# Mutating a nanobody against a DUF1365 protein

The target is a DUF1365 domain-containing protein from Rhodobacterales.

Target sequence: MTALIDHIAGETYHGRRGGVRNAFRYGVDYLLLDAEAAVPGPWPLARNRAGAVSLHDRDHGGPPGQGRGAAWLREVLEARGLAHATGGRLLLLAQPRVLGHVFNPVSFWLAHDGEGRLRAVVAEVSNTFGDRHNYLCHHDDLRPITAEDTLTATKIFHVSPFQEVAGAYRFRFDIRDDRIGIWIDYRNGESGGLIATLTGPRRPLSGAALLGACLRRPFGSRRVLGLIHWQALKLWWKGASYRRRPVPPAEEISH

Starting nanobody, numbered sequentially: QVQLQESGGGLVQAGGSLRLSCAASGGTSRIDLMGWFRQAPGKEREFVAASYWSSGKTYYADSVRGRFTISRDNAKNTVYLEMNSLKPEDTAVYYCAAARYAFFDELFEEFVDFWGQGTQVTVSS

Modelled complex:
């Protein structure tokens, strides 16, 4: 039986470029699955139903809590003229709910061609204020994305409260059978900006691995929110400025 | 676990040349970038050169561009640093570095996963 759900026992890195330097790392657990397959996960994973650990289509692909999952993503790809290059598998990389709770600061849609090559990525970004926006990444000529490629998407929504909305986002995607690496860079000039990464081994999801992840991080996204507030206090001690919350863009996807 | 073994260091006169080697072992298929850093006495470790494993694309610090050449032998899991026109300021311990992810960037040192033990290069005047 081929496993259709993978587990990323991962780490994120967050850092600021220029000015007062502040960086931190923390552990996270992501799932990676074919968003269009009827995939039974190993116990105790629940799909689209309540459970100790669950993954819900409504959490992704559209407004928070009102997502339409993969169907929404297919509509986005069609509207952007990408359907002809993305006729293969569509994978979702996201954190599951644990005890009914999740906060996914970022999730990724990975769209492949019929030969299994990555052609487009949608980064689904949610801030701590409940806003969400999407960043579409692909080459202008739609050639396959490789780990050495740096991709730009037009930002129409502020990603972090620590930076003014004036720069550009760049992405790198290292998507392999045995690991995931994602690099996100927001720059406002050559020396300013923010960097974040998500890295980790990619292995078939087992019930044991899922239970282990729950024991390590029983409150999932609550740990992330606590770390965010603690990092805000550290930045205050280092004298970094803390910008007010920006007004979110009206559009859900970058064009 | 990946281990990195440097060789080729030594004493050389100014204007001379050396070739450093770094052989990687222990699960090297996971490495995307290999390169070199150096640390002179009393100074911070600094980037020298790096190469992407699959494409061979290279990067150099400005202080060594045109004098140093990085190359790789994928069959041997080895990266080389050809150092020409050596100057006394090139005197340092040279460290081999490897990263699992292709994240070359001004913060590259933050993403190095594996370090060698270092090899001394001394350039006399």
């Amino acid at each position: 039986m081929t496993a259709l759900i993978d587990h990323i026992a991962g780490e994120t890195y967050h850092g600021r470029r220029g000015g007062v330097r502040n960086a931190f790392r923390y552990g996270v657990d992501y799932l990676l699955l074919d968003a269009e397959a009827a995939v039974p996960g190993p116990w105790p994973l629940a799909r689209n139903r309540a459970g100790a650990v669950s993954l819900h289509d409504r959490d992704h692909g559209g407004p928070p809590g009102q997502g339409r999952g993969a169907a929404w993503l297919r509509e986005v790809l069609e509207a952007r003229g990408l359907a002809h290059a993305t006729g293969g598998r569509l994978l979702l990389l996201a954190q599951p709910r644990v005890l009914g709770h999740v906060f996914n600061p970022v999730s990724f849609w990975l769209a492949h061609d019929g030969e299994g090559r990555l052609r487009a990525v949608v980064a689904e970004v949610s801030n701590t204020f409940g806003d969400r926006h999407n960043y579409l990444c692909h080459h202008d000529d739609l050639r396959p994305i490789t780990a050495e490629d740096t991709l730009t998407a037009t930002k129409i929504f502020h990603v972090s409260p620590f930076q003014e909305v004036a720069g550009a986002y760049r992405f790198r995607f290292d998507i392999r059978d045995d690991r995931i690496g994602i690099w996100i860079d927001y720059r406002n000039g050559e020396s300013g900006g923010l960097i974040a990464t998500l890295t980790g081994p990619r292995r078939p999801l087992s019930g044991a691995a899922l239970l282990g992840a729950c024991l390590r991080r029983p409150f999932g996204s609550r740990r992330v929110l606590g770390l965010i507030h603690w990092q805000a206090l550290k930045l205050w001690w280092k004298g970094a400025s803390y910008r007010r919350r920006p007004v979110p863009p009206a559009e859900e996807i970058s064009h | 676990q990946v281990q990195l073994q440097e060789s080729g260091g030594g004493l050389v006169q100014a204007g001379g040349s050396l070739r450093l080697s770094c052989a990687a072992s222990g699960g090297t298929s996971r490495i995307d970038l290999m390169g070199w850093f150096r640390q002179a006495p009393g100074k911070e470790r600094e980037f020298v050169a790096a190469s992407y494993w699959s494409s061979g694309k290279t990067y150099y610090a400005d202080s060594v561009r045109g004098r140093f050449t990085i190359s790789r032998d994928n069959a041997k899991n080895t990266v080389y640093l050809e150092m020409n026109s050596l100057k006394p300021e090139d005197t340092a311990v040279y460290y081999c570095a490897a990263a699992r992810y292709a994240f070359f960037d001004e913060l590259f040192e933050e993403f190095v996963d594996f370090w060698g033990q270092g090899t001394q290069v001394t350039v006399s005047s």

Every structure and outcome here comes from computational prediction of the interface, not from measurement.

## CDR3 and its neighboring loops

What happens when the nanobody takes Tyr52Phe and Phe103Glu? It becomes a far poorer predicted binder and cannot be placed reliably on the target. In the parent, Tyr52 rests against target Glu148, while Phe103 covers target Gly181, Ile182, Trp183, Thr197 and Thr199. Burying a carboxylate on that uncharged patch is probably costly, though either mutation could contribute.

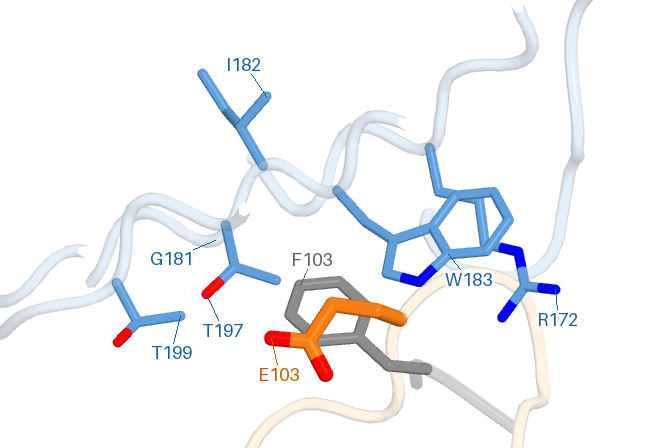
Phe103Glu laid onto the parent's pose near target Trp183 and Thr197, with the old side chain gray, the new one orange and target residues blue. Here and below, any dashes link polar atoms that lie close in one sampled model; only those that persist from model to model count as bonds in the text.

How do Arg30Ile, Asp32Glu and Asp105Tyr fare? Together they make a poorer predicted binder. Glu32 keeps the salt bridges to target Arg176 and Arg179, but Ile30 loses a backbone hydrogen bond to the latter. Tyr105 gives up a salt bridge to target Arg17 and finds no steady partner.

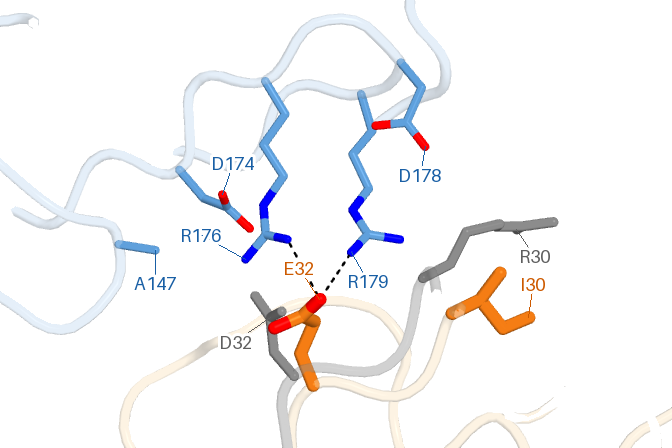
Asp32Glu and Arg30Ile beside target Arg176 and Arg179.

What about Asp32Ser with Glu106Asp? This variant is a better predicted binder and becomes the parent. Asp32 paired with target Arg176 and Arg179 but also sat near the like charge of target Asp174. Neutral serine hydrogen-bonds to Arg176, plausibly relieving that repulsion. The shorter Asp106 retains the salt bridge to target Arg17 and may also contribute.

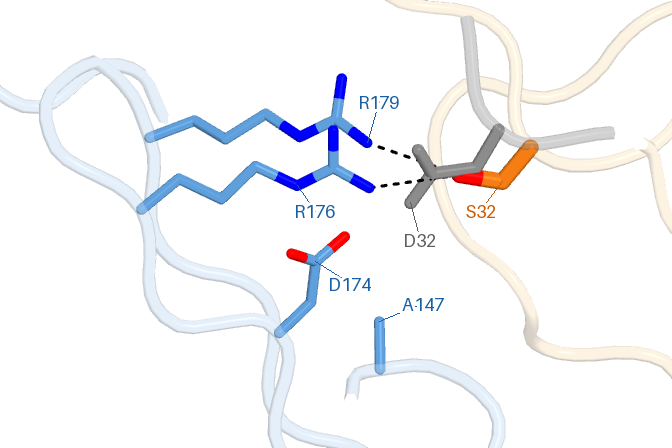
Asp32Ser among target Asp174, Arg176 and Arg179.

## CDR3's acidic pair and CDR2

Where do Asp105Tyr and Asp106Glu lead? They give a far poorer predicted binder. Tyr105 loses the aspartate's contacts with target Arg17 and Trp183, while residue 106 switches its salt bridge from Arg17 to target Arg170. Leaving Arg17 without either partner may explain part of the drop.

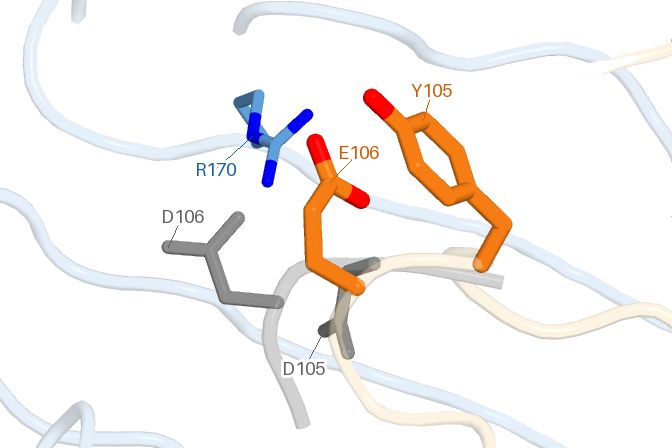
Asp105Tyr and Asp106Glu near target Arg170, with the parent laid onto the new pose.

What comes of Ser54His, Ser55Arg and Asp105Ser? The result is a poorer predicted binder. Arg55 gains a salt bridge to target Glu148, but the serines' hydrogen bonds to that residue vanish. Ser105 still touches target Trp183, with no charge to pair with target Arg17. The new ion pair apparently cannot cover these losses.

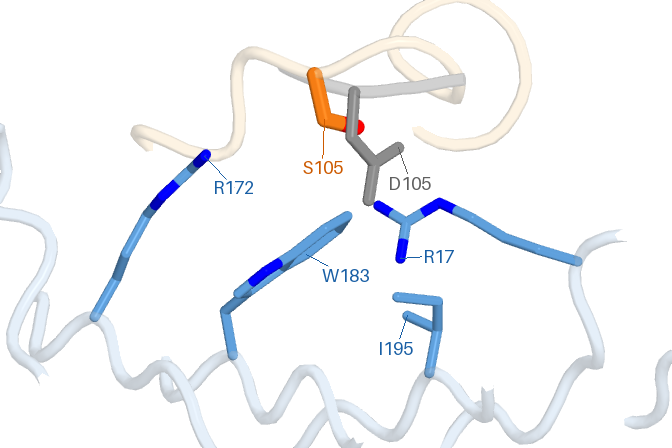
Asp105Ser near target Arg17 and Trp183.

And if CDR2 takes Tyr52His, Ser54Arg and Ser55Lys? That makes a far poorer predicted binder, with no dependable placement. The original residues all contact target Glu148. Positive side chains might seem a natural match, but they could disrupt the close hydrogen bonding or be repelled by nearby target arginines.

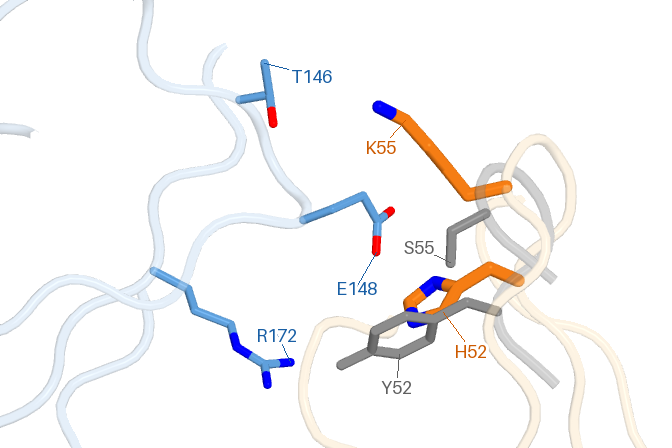
Ser55Lys and Tyr52His with target Glu148 and Arg172.

## Along the CDR3 loop

What do Leu107Met and Glu110Gln change? The variant is a comparable predicted binder, so the parent stays. Met107 reaches beyond target Ile195 to Tyr13, Arg16 and Arg17. Gln110 loses the salt bridge to target Arg25 but keeps the backbone hydrogen bond. The effects may cancel, or both may be small.

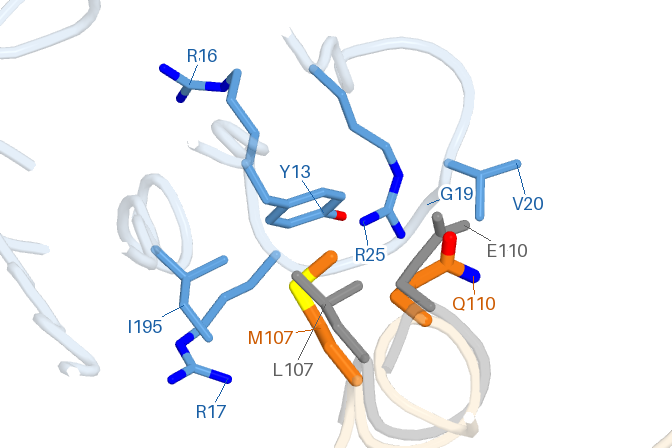
Leu107Met and Glu110Gln near target Tyr13, Arg25 and Ile195.

How does the parent respond to Tyr52Ile, Arg100Pro and Asp106Glu? A poorer predicted binder emerges. Ile52 only grazes target Glu148, where tyrosine lay snugly, and the backbone hydrogen bond at residue 100 moves from target Arg179 to Arg176. Glu106 still pairs with target Arg17. The missing ring or proline's rigidity could be responsible.

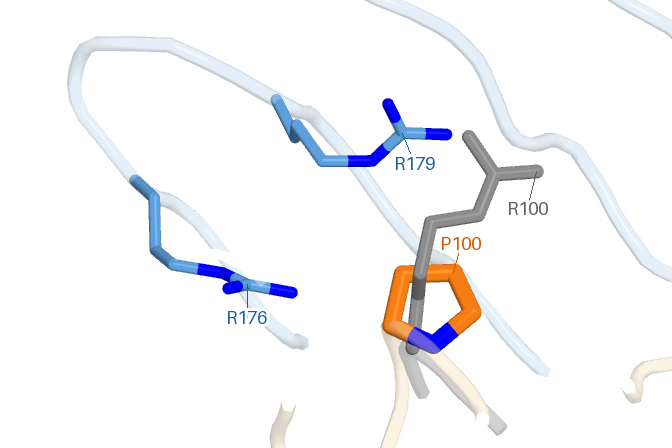
Arg100Pro beside target Arg176 and Arg179.

## Around the target's Trp183 and Glu148

What follows from Tyr101Leu, Phe103Tyr and Asp106Gln? The variant is a far poorer predicted binder whose position is uncertain. The parent's Tyr101 lies across the target's strands and hydrogen-bonds to the backbone of target Gly200, which a leucine side chain cannot do. The added hydroxyl at 103 and lost charge at 106 may matter too.

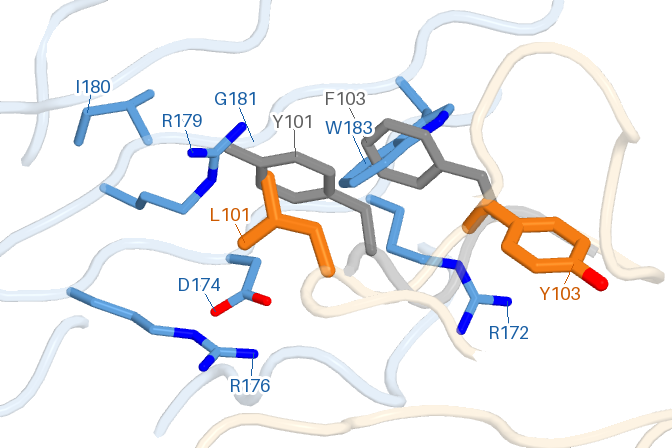
Tyr101Leu and Phe103Tyr with target Arg179, Gly181 and Trp183.

How about Ala102Leu, Phe103Leu and Leu107Gln? This combination is a poorer predicted binder. Leu102 reaches target Ala147, and Gln107 hydrogen-bonds to target Tyr13. Leu103, however, keeps only target Trp183 and Thr197 from phenylalanine's patch, suggesting that a branched side chain covers it less well than a flat ring.

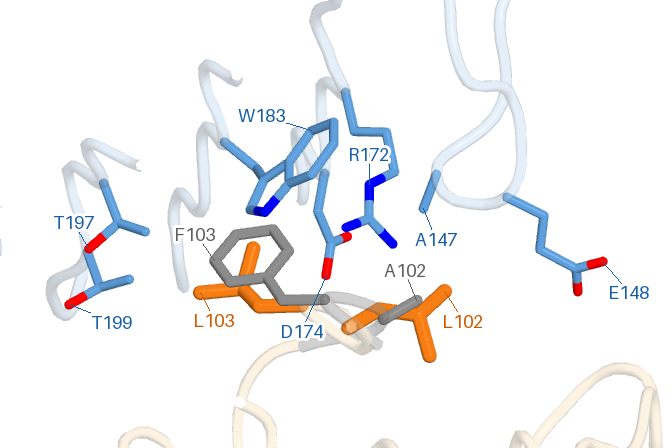
Phe103Leu and Ala102Leu near target Glu148, Trp183 and Thr197.

What is the effect of Arg100Glu with Phe103Asn? The pair yields a far poorer predicted binder. Glu100 keeps the backbone hydrogen bond to target Arg179 without gaining a salt bridge. Small, polar Asn103 touches only target Trp183, so lost packing is a likely cause.

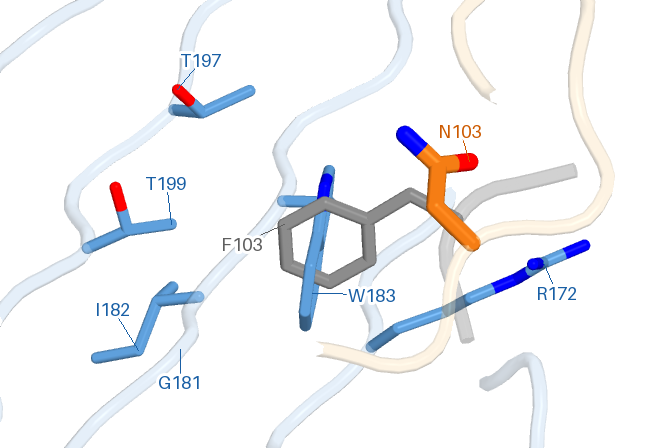
Phe103Asn facing target Gly181, Trp183 and Thr199.

Where do Ser55Arg and Asp106Leu leave the nanobody? It ends up a far poorer predicted binder. Arg55 leans on target Thr146 and Glu148 without serine's hydrogen bonds. Leu106 surrenders the salt bridge to target Arg17 and hardly reaches that residue. Both mutations appear to trade polar bonds for little in return.

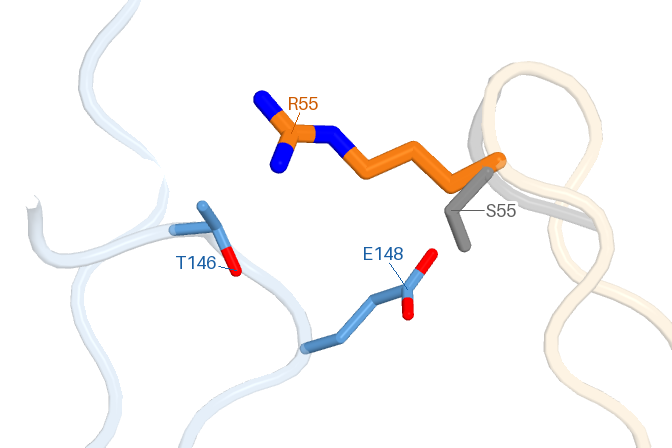
Ser55Arg near target Thr146 and Glu148, with the parent laid onto the new pose.

What do Phe103Pro, Asp105Tyr and Phe111Trp do together? They give about as good a predicted binder as the parent, which is kept. Pro103 covers less surface but makes a backbone hydrogen bond to target Arg172, while Tyr105 has no lasting contact. Trp111 newly reaches target Trp183 and Thr199, perhaps replacing some of the packing Phe103 supplied.

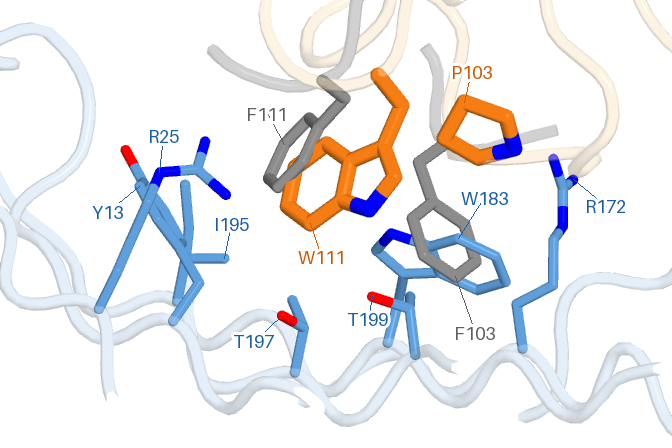
Phe103Pro and Phe111Trp around target Trp183, Thr197 and Thr199.

## From the target's Arg17 across its strands

What happens with Arg30Gln, Asp106Trp and Leu107Ile? The outcome is a better predicted binder, and all three mutations carry forward. Trp106 spreads over target Gly15, Arg16, Arg17 and Ile195, Ile107 adds contact with target Tyr13, and Gln30 preserves the backbone bond to target Arg179. Binder residues 105 and 106 lose their salt bridges to Arg17, so broad packing seems able to replace charge pairing here, although no mutation is tested alone.

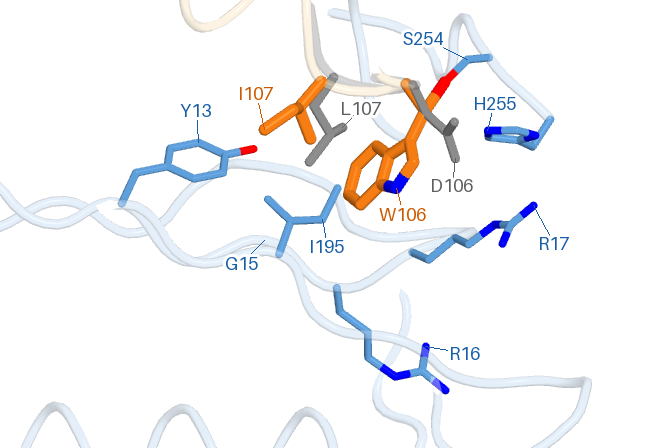
Asp106Trp and Leu107Ile near target Tyr13, Arg17 and Ile195, with the previous parent laid onto the new pose.

How do Ser54Ala and Tyr101Ala affect this parent? They produce a far poorer predicted binder, and the nanobody shifts on the target. Ala54 loses its hold on target Glu148. Ala101 loses tyrosine's broad packing and its hydrogen bonds to the backbone of target Ile180 and Gly200, which suggests that the ring helps anchor CDR3.

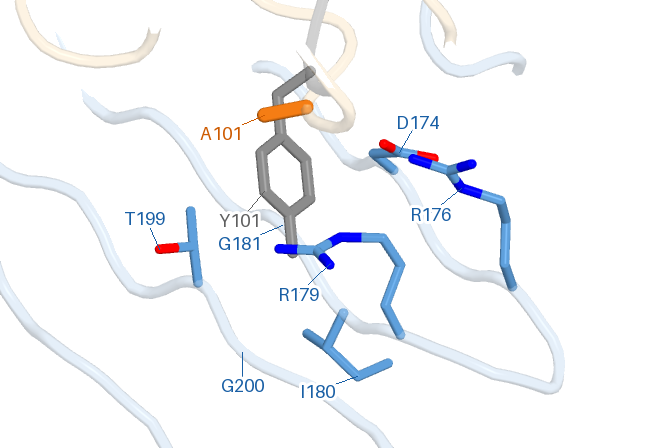
Tyr101Ala beside target Asp174, Ile180 and Gly200.

What results from Tyr52Asp with Phe103Leu? This is a far poorer predicted binder, lacking a trustworthy placement. The parent's Tyr52 touches target Glu148 and hydrogen-bonds to target Arg172. Aspartate may be repelled by Glu148, while leucine again removes the ring at 103.

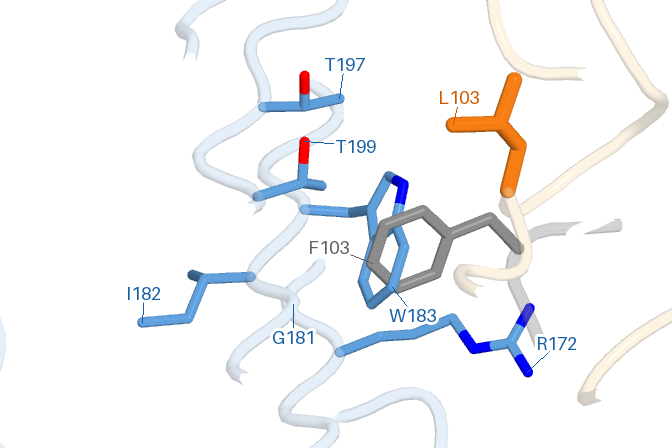
Phe103Leu with target Gly181, Ile182 and Trp183.

## The whole interface

The best design carries Arg30Gln, Asp32Ser, Glu106Trp (by way of aspartate) and Leu107Ile. It is a far better predicted binder than the starting nanobody, with a confidently modelled interface.

Final sequence: QVQLQESGGGLVQAGGSLRLSCAASGGTSQISLMGWFRQAPGKEREFVAASYWSSGKTYYADSVRGRFTISRDNAKNTVYLEMNSLKPEDTAVYYCAAARYAFFDWIFEEFVDFWGQGTQVTVSS

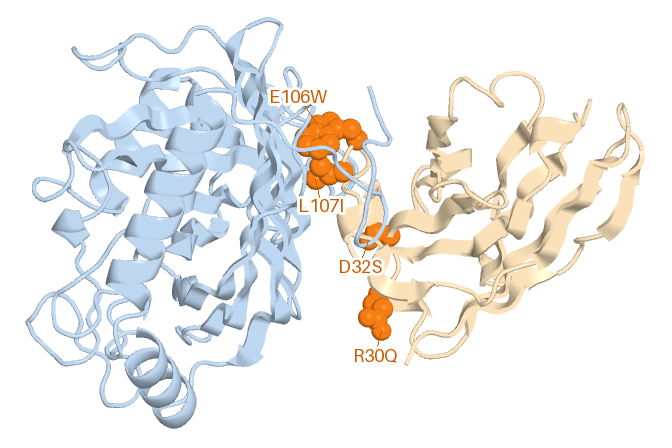
The final complex, with the target pale blue, the binder pale orange and side chains that differ from the start as orange spheres.

Because the mutations come in groups, lessons about single positions remain inferences. The predictions favor an aromatic CDR3 over the target's strands: Tyr101 for packing and hydrogen bonds, and Phe103 on the patch around target Trp183. Replacing Phe103 is tolerated only in the variant that includes Pro103 and Trp111.

Toward target Tyr13, Arg17 and Ile195, they favor a broad ring at binder position 106 beside a hydrophobic residue at 107. Elsewhere they favor small, neutral hydrogen-bonding side chains: Ser32 among the target's mixed charges, and Ser54 and Ser55 alongside Tyr52 at target Glu148.

They disfavor shrinking Tyr101, replacing Tyr52, putting polar side chains at 103 and adding long, positive ones to CDR2, even where an opposite charge lies within reach.